User: The target is a DUF4288 domain-containing protein from Hahella.

Target sequence: MKIFWVIDTKVTALEGCGLSDDGSTYIFGRTVVPASTEEEAVSALKAHFDQGRIQLEEVISVVAYDEGDWSSDRHLLSKAYRLAKATNDIRSAAFISERSRDYTERKQQGLLDEEK

Starting binder: SLSKSEKVDESYLMLDNLRRVQFGVPKSSDLYKEAKSFIDLIKENFDKLLDEKILKEFIKKFEEFFDKEQ

Backbone model:
């Protein structure tokens, strides 16, 4: 039986990677990985990223999809999950730039100027 | 109507999702080029997307792009 793991990662794009640059150093990926164990899922994701010229800097979290609370997700995780289930394959939701992530965090903390 | 922070969130959301389309796709492919062109357009117009009318036009185009990706 395979579990569909949701893995949040901090990564950098290496030379040859096709991801468009926005001046960020780091990119944050949320990826659905089918695997039997957490260790197997992380190992498969690293290999998947290596092929795409993405360097894995940190595994932030690993949560089975059925066990997580995804109500705050705005980056199409449910679509990635459905596709991963349909194909039994690794599917990334979005690649969130450091700038995007920082903005969202400031907004959630009430640190943004809402009037201009 | 959307607040300023909601408009900026929508712009970042489009960029983050378009970036996913680029991953693992040859740079010479039409799909990659279309995604990159749209990313560049959003980046060039980022400040203009604070105008809700302009932002809604971009969101509609974005949704049409991803409807075709099914």
């Amino acid at each position: 039986m395979k579990i569909f793991w949701v893995i949040d990662t901090k990564v950098t794009a290496l030379e040859g990677c096709g991801l468009s640059d926005d001046g960020s150093t780091y990119i944050f990926g949320r990826t659905v990985v089918p695997a039997s164990t957490e260790e197997e899922a992380v190992s498969a994701l690293k290999a998947h990223f290596d092929q795409g010229r993405i360097q894995l800097e940190e595994v932030i979290s690993v949560v089975a999809y059925d066990e997580g609370d995804w109500s705050s997700d705005r980056h199409l995780l449910s679509k990635a999950y459905r596709l991963a289930k349909a194909t039994n394959d690794i599917r990334s939701a979005a690649f969130i730039s450091e700038r995007s992530r920082d903005y969202t965090e400031r907004k959630q903390q009430g640190l943004l100027d809402e009037e201009k | 109507s959307l607040s300023k922070s909601e408009k900026v969130d929508e712009s970042y959301l489009m960029l983050d999702n378009l970036r996913r389309v680029q991953f693992g796709v040859p740079k010479s492919s039409d799909l990659y080029k279309e995604a990159k062109s749209f990313i560049d357009l959003i980046k060039e117009n980022f400040d203009k997307l604070l105008d809700e009318k302009i932002l809604k036009e971009f969101i509609k185009k974005f949704e049409e792009f991803f409807d075709k990706e099914q």

Expert: All structures and effects on binding here are a model's predictions, plausible perhaps, but not measured.

User: In the model, does editing the binder with V8T+D9L+I39S tighten or loosen the complex?

Expert: It loosens the modelled complex greatly. In the starting binder, V8 rests against target Y103, D9 forms a salt bridge with target K107, and I39 touches target S20. The variant has no reliable placement, and this step cannot apportion blame among the edits.

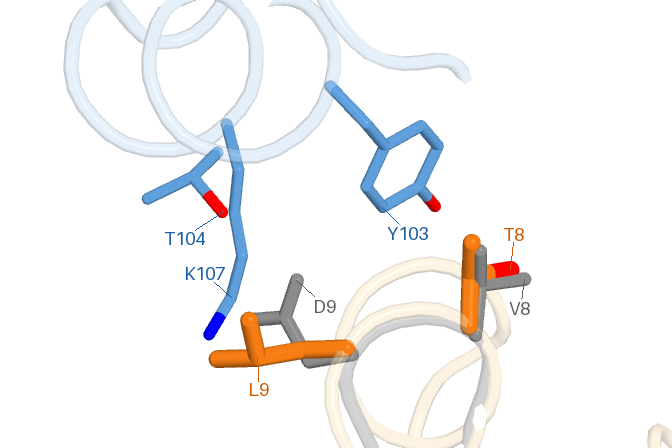
D9L and V8T are overlaid on the earlier pose near target Y103, T104 and K107, with old side chains gray, new ones orange and target residues blue. Here and below, any dashes link polar atoms that lie close in one sampled model; the text follows the consensus of the predictions, so the two can differ.

User: Is D9L alone predicted to improve on the incumbent, the best design so far?

Expert: No, it is a large step backward. Leucine cannot pair with the charge of target K107, and no dependable pose emerges. This version of the binder may rely on that salt bridge.

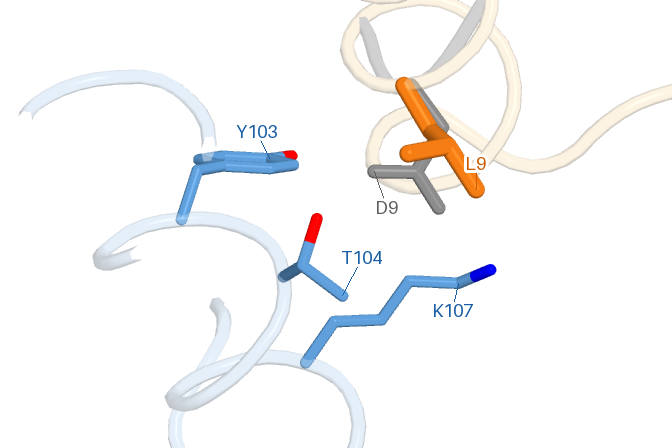
D9L is overlaid on the earlier pose beside target Y103, T104 and K107.

User: Would swapping the incumbent for S5D+V8E+I39E improve our hit?

Expert: No, a major setback is predicted. Binder S5 originally lies against target Y103 and K107 and hydrogen-bonds to E114, while binder V8 and I39 make nonpolar contacts. The variant cannot be placed with confidence. Repulsion from target E114 or the cost of burying charges could contribute, but neither is isolated.

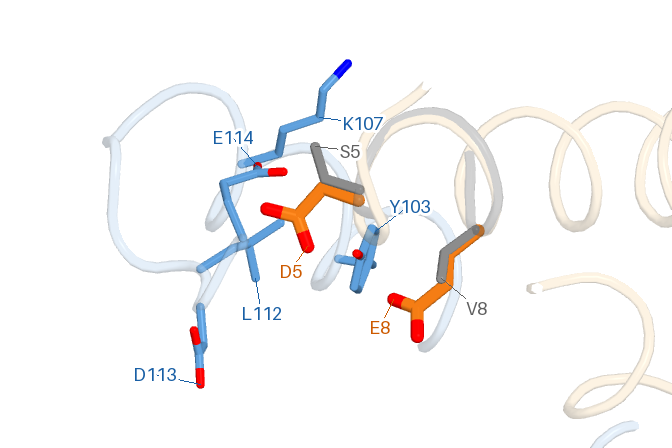
S5D and V8E are overlaid on the earlier pose near target Y103, K107 and E114.

User: Does Y32M bind less or more avidly than the incumbent?

Expert: Far less avidly, by prediction. Y32, on the binder's second helix, leans on target G18 and hydrogen-bonds to its backbone. Methionine lacks both the ring and the hydroxyl, which may be why the model finds no convincing pose.

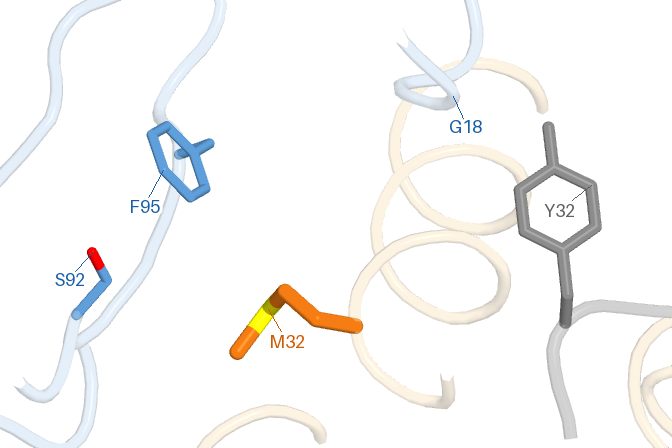
Y32M is overlaid on the earlier pose near target G18, S92 and F95.

User: Rate K4E: helps, hurts, or neutral?

Expert: It hurts in the model. Both residues only graze the target from the start of the first helix, but neighbouring binder S3 loses its hydrogen bond to target E114. An added negative charge may sit poorly beside the target's acidic tail.

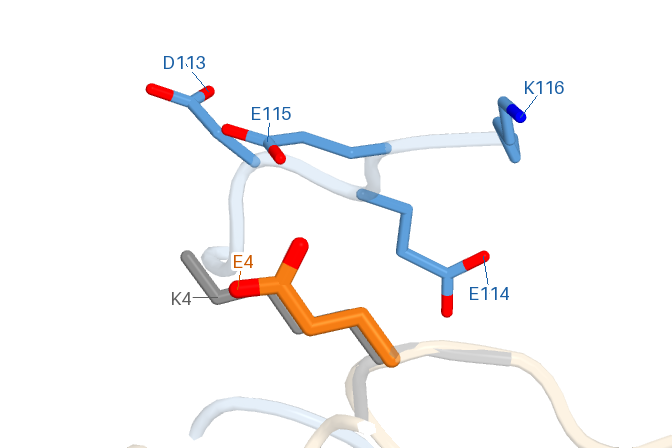
K4E is shown with target D113, E114, E115 and K116.

User: Does D16S tighten or loosen the modelled complex?

Expert: It loosens it sharply. D16, in the binder's first helix, nestles against target F95 and I96, makes a backbone-to-backbone hydrogen bond with F95, and also bonds to S100 and the S97 backbone. The variant has no trustworthy pose; short, neutral serine probably cannot sustain that network.

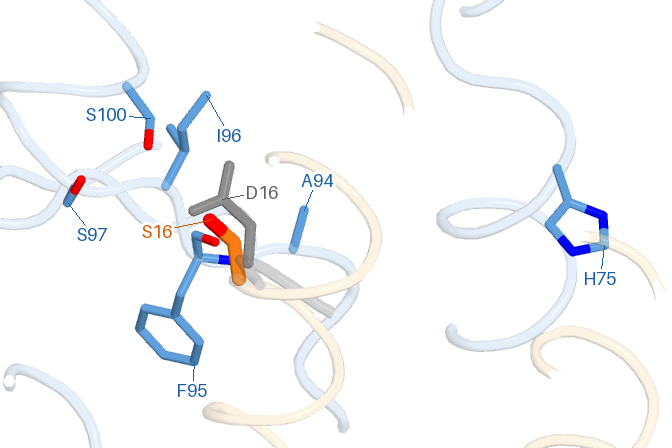
D16S is shown with target H75, F95, I96, S97 and S100.

User: Is R19Q expected to be an improvement?

Expert: No, it falls far behind. Binder R19 lies along target L19 and F95 and hydrogen-bonds to the F95 backbone. With glutamine the placement becomes uncertain, suggesting that arginine's reach or charge matters here.

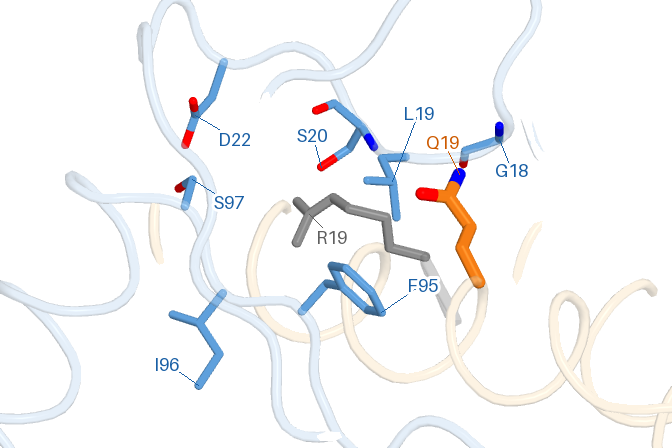
R19Q is shown with target L19, D22 and F95.

User: Would switching to R20A improve our hit?

Expert: Yes, it is a large predicted improvement and becomes the incumbent. Binder R20 sits against the target strand at S92, A93 and A94, bonding to the A93 backbone, but brings its positive charge close to target K79. Alanine gives up the hydrogen bond and keeps the packing, probably relieving repulsion and crowding. Binder R19 also gains a salt bridge with target D22, and binder F66 now meets target K79.

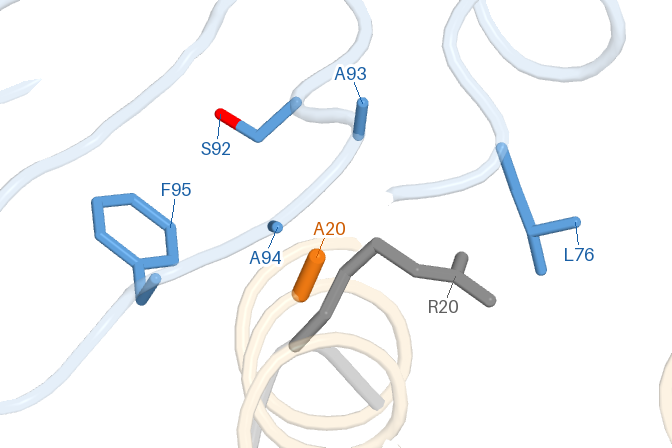
R20A is shown with target L76, S92, A93 and A94.

User: On this new incumbent, does D9L bind less or more avidly?

Expert: Much less avidly, the model predicts. Here binder D9 forms a salt bridge with target R74, hydrogen-bonds to T104 and touches Y103 and K107. Leucine can make neither polar link, and again no reliable pose results.

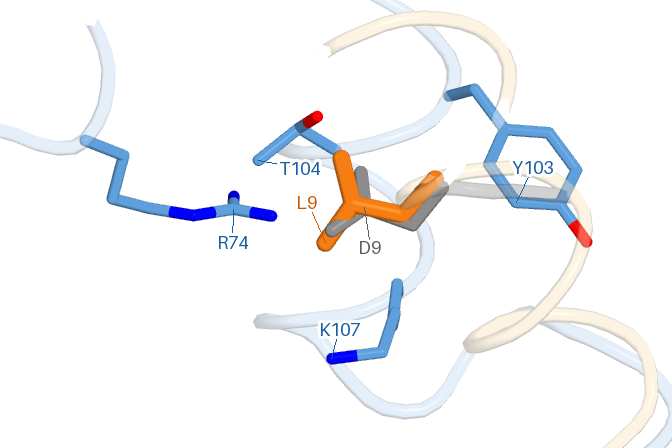
D9L is overlaid on the earlier pose near target R74, Y103, T104 and K107.

User: Does G24N help, hurt, or make no difference?

Expert: It is predicted to help, and is carried forward. Glycine, at the end of the binder's first helix, has no lasting contact. Asparagine reaches target R91 and S92 and hydrogen-bonds to the S92 backbone, plausibly extending the grip along that strand. Binder Q22 also gains a bond to the target G18 backbone, while binder D9 slips off target Y103.

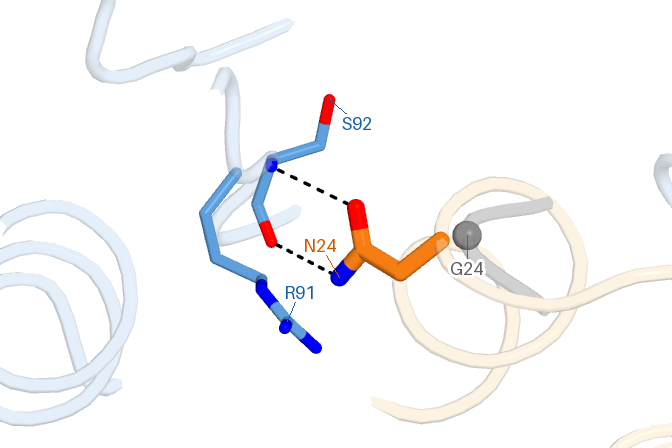
G24N is shown with target R91 and S92.

User: Does I39S tighten or loosen the complex?

Expert: Neither; the modelled complex is about as tight, so the incumbent stays. I39, on the binder's second helix, rests on target S20, which serine hardly reaches. Nearby, binder Q22 loses contacts while binder R19, F23 and K27 gain some. The isoleucine contact appears dispensable in this design.

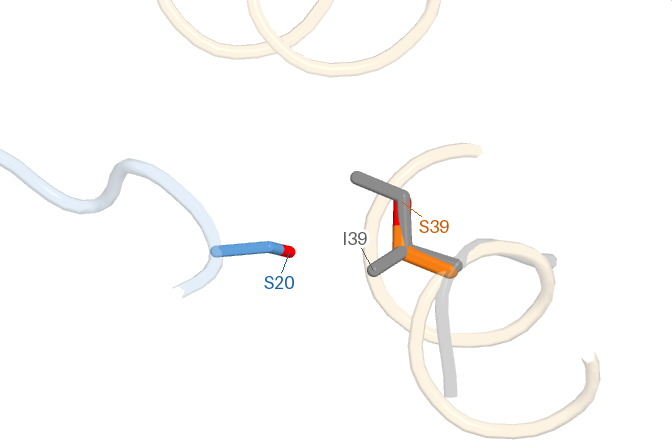
I39S is shown with target S20.

User: Is A20V predicted to improve on the incumbent?

Expert: No, it is a long step backward. Valine still meets target S92, A93 and A94, but binder D16 loses its backbone bond to target F95, and binder N17 and N24 lose their packing against target H75 and S92, respectively. The branched side chain may prop the helix away from the strand. Since alanine also beats arginine, space here seems limited.

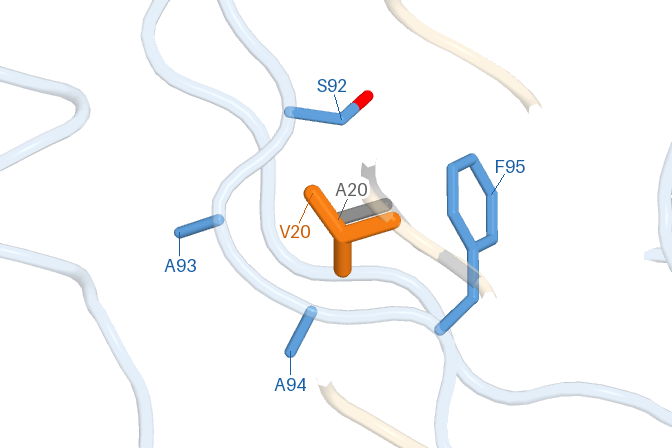
A20V is shown with target S92, A93, A94 and F95.

User: Would trading the incumbent for K4Q improve our hit?

Expert: No, it is a lateral change in the model and is not kept. Binder K4 has a backbone-to-backbone bond with target E115 in the incumbent, whereas glutamine merely brushes target Y103. Binder K27 and F62 pick up contacts with target G18 and L76. The earlier K4E penalty may therefore reflect adding an acid more than losing lysine, though the backgrounds differ.

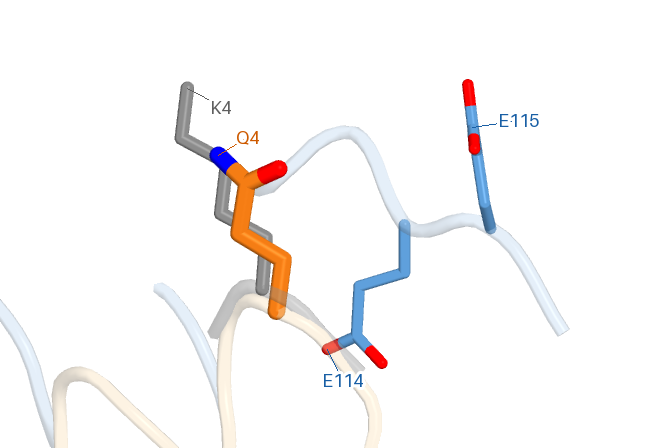
K4Q is shown with target E114 and E115.

User: Does K4N+R19I+F66Y bind less or more avidly?

Expert: Predicted binding is far weaker. In the incumbent, binder K4 bonds to target E115, binder R19 engages target D22 and F95, and binder F66, on the third helix, contacts target L76 and K79. The variant cannot be placed reliably. Losing arginine is a reasonable suspect given R19Q, but the edits are not separated.

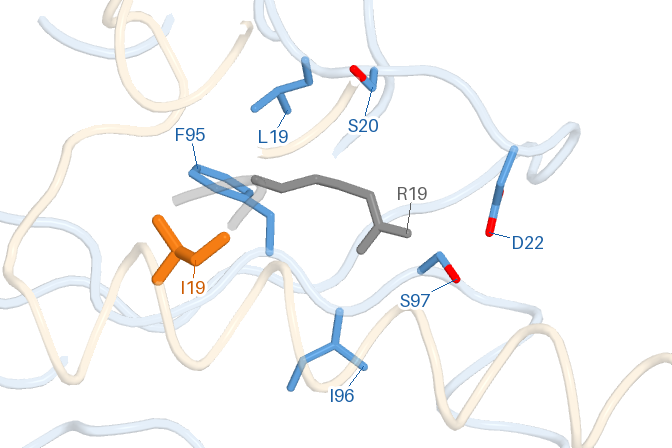
R19I is overlaid on the earlier pose near target L19, D22 and F95.

User: How does V8L rate: helpful, harmful, or neutral?

Expert: Harmful, by prediction. Leucine touches target Y103 as valine does, but binder S5 trades its packing on that ring for a hydrogen bond, and binder D9 loses its bond to target T104. The extra bulk may nudge this end of the helix out of position.

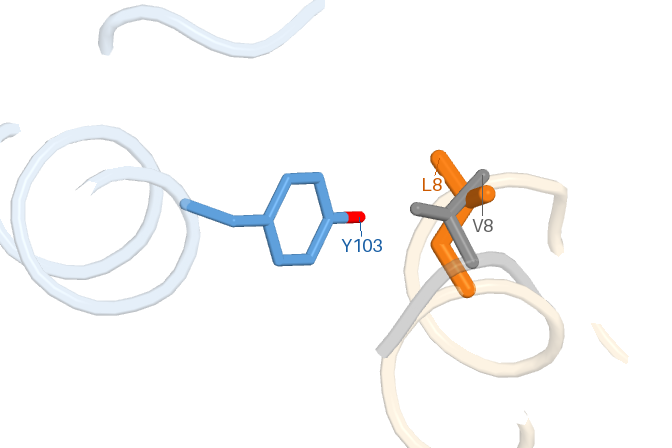
V8L is shown with target Y103.

User: In the model, does D9L+F65I+F66V tighten or loosen the complex?

Expert: It tightens the modelled complex, and all three edits enter the incumbent. Binder L9 keeps contact with target K107 but gives up aspartate's links to R74 and T104. On the third helix, position 65 has no persistent target contact before or after, while V66 retains phenylalanine's contacts with target L76 and K79 and adds packing against K79. Binder Y32 loses its packing against target G18.

D9L alone fares very badly in earlier designs, so context evidently matters. Support from binder N24 or the altered third helix might make the aspartate dispensable, but the contacts do not settle this, and no single edit earns the credit.

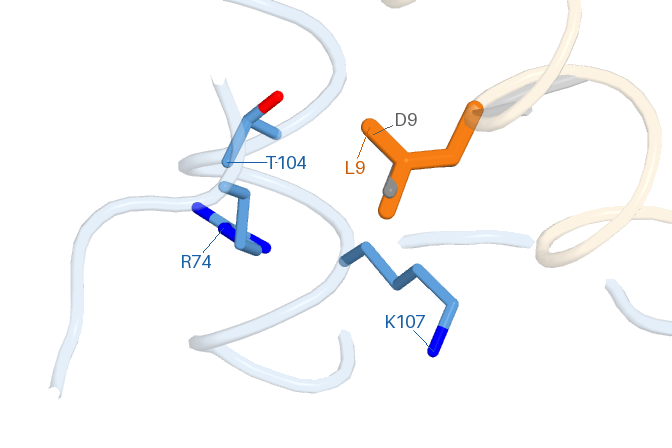
D9L is shown with target R74, T104 and K107.

User: Is S3Y+N17H+Q70I a predicted improvement?

Expert: No, it is roughly equal, and the incumbent stands. Binder Y3 lies against target E114 and K116, replacing serine's hydrogen bond to E114. Binder H17 keeps target L76, exchanges H75 for A93, and bonds to K79 and the A93 backbone. Binder position 70 bonds to target R91 through its backbone either way. Elsewhere, binder K4 gains a salt bridge with target E115, while binder D16 loses its bond to target H75. New contacts need not add up to a better design.

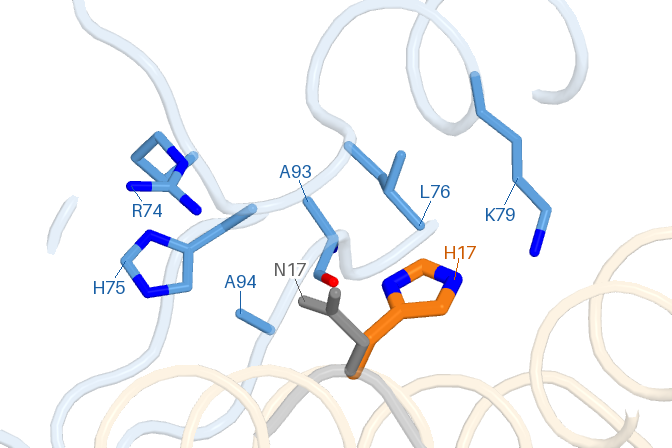
N17H is shown with target H75, L76, K79 and A93.

User: Would adopting N24L improve our hit?

Expert: No, the model sees a sideways move, so asparagine stays. Leucine keeps target R91 but loses S92 and its backbone bond. Binder E69 loses its links to target L83 and R91, while binder K27 and Y32 settle against target G18. Having a side chain that reaches the strand may matter more than that particular hydrogen bond.

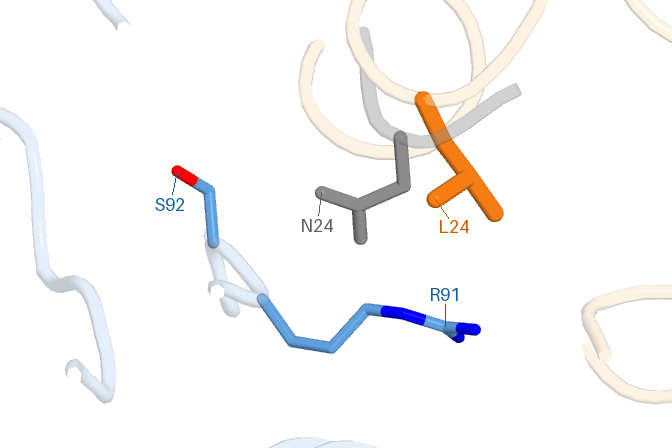
N24L is shown with target R91 and S92.

User: Does F23R bind less or more avidly than the incumbent?

Expert: Far less avidly, according to the prediction. Binder F23 fills a largely hydrophobic pocket formed by target L19, H48, F49, G52, I54 and F95. With arginine, the binder adopts a different pose, in which R23 pairs with target D89. The pocket probably cannot accommodate a charge in place of the aromatic ring.

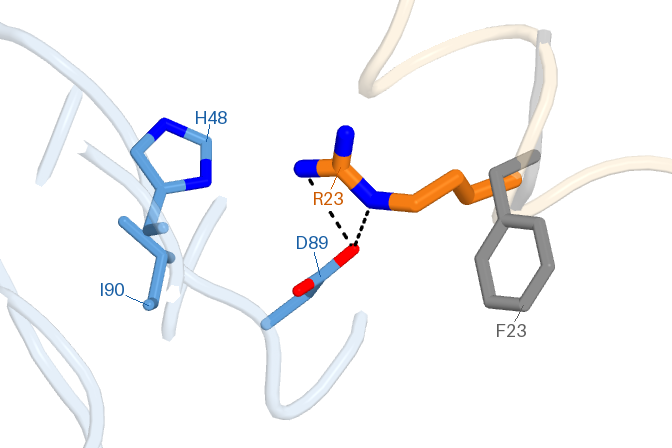
F23R is shown with the old binder overlaid on the new pose, near target H48, D89 and I90.

User: Which design is best overall?

Expert: The incumbent carrying D9L+R20A+G24N+F65I+F66V, which is predicted to bind far better than the start and has a confidently modelled interface.

Final binder: SLSKSEKVLESYLMLDNLRAVQFNVPKSSDLYKEAKSFIDLIKENFDKLLDEKILKEFIKKFEEIVDKEQ

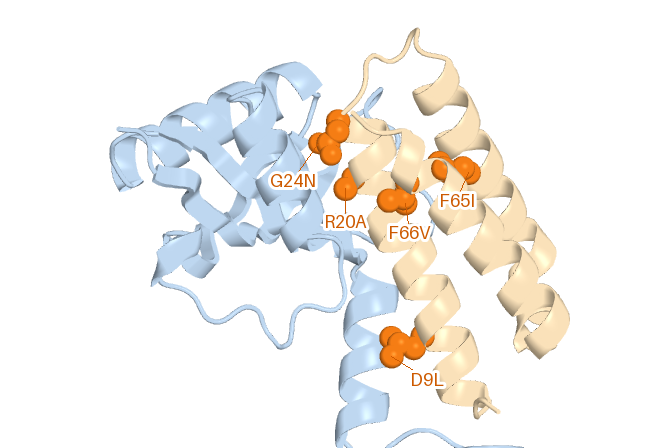
The whole final complex is shown with the target pale blue, the binder pale orange and side chains that differ from the start as orange spheres.

User: What does this target want from a binder?

Expert: The predictions favor a first helix lying close against the target strand from R91 to S97. On the binder, that means aspartate at 16 for the hydrogen-bond network around target F95, S97 and S100, arginine at 19 to reach target D22 and F95, and phenylalanine at 23 for the hydrophobic pocket. Binder position 20 does best with small, neutral alanine. At 24, asparagine beats glycine, and leucine serves about as well.

Around that core, valine at binder position 8 suits target Y103 better than leucine, and tyrosine at 32 is preferred to methionine in the starting design. The third helix adds contact with target L76 and K79 through binder V66. Leucine at 9 is favored only alongside F65I+F66V in a design already carrying R20A+G24N; in the earlier designs, aspartate is far better.

The predictions argue against bulk or positive charge at binder position 20, charge in place of F23, shortening D16 or R19, and an acid at position 4 beside the target's acidic tail.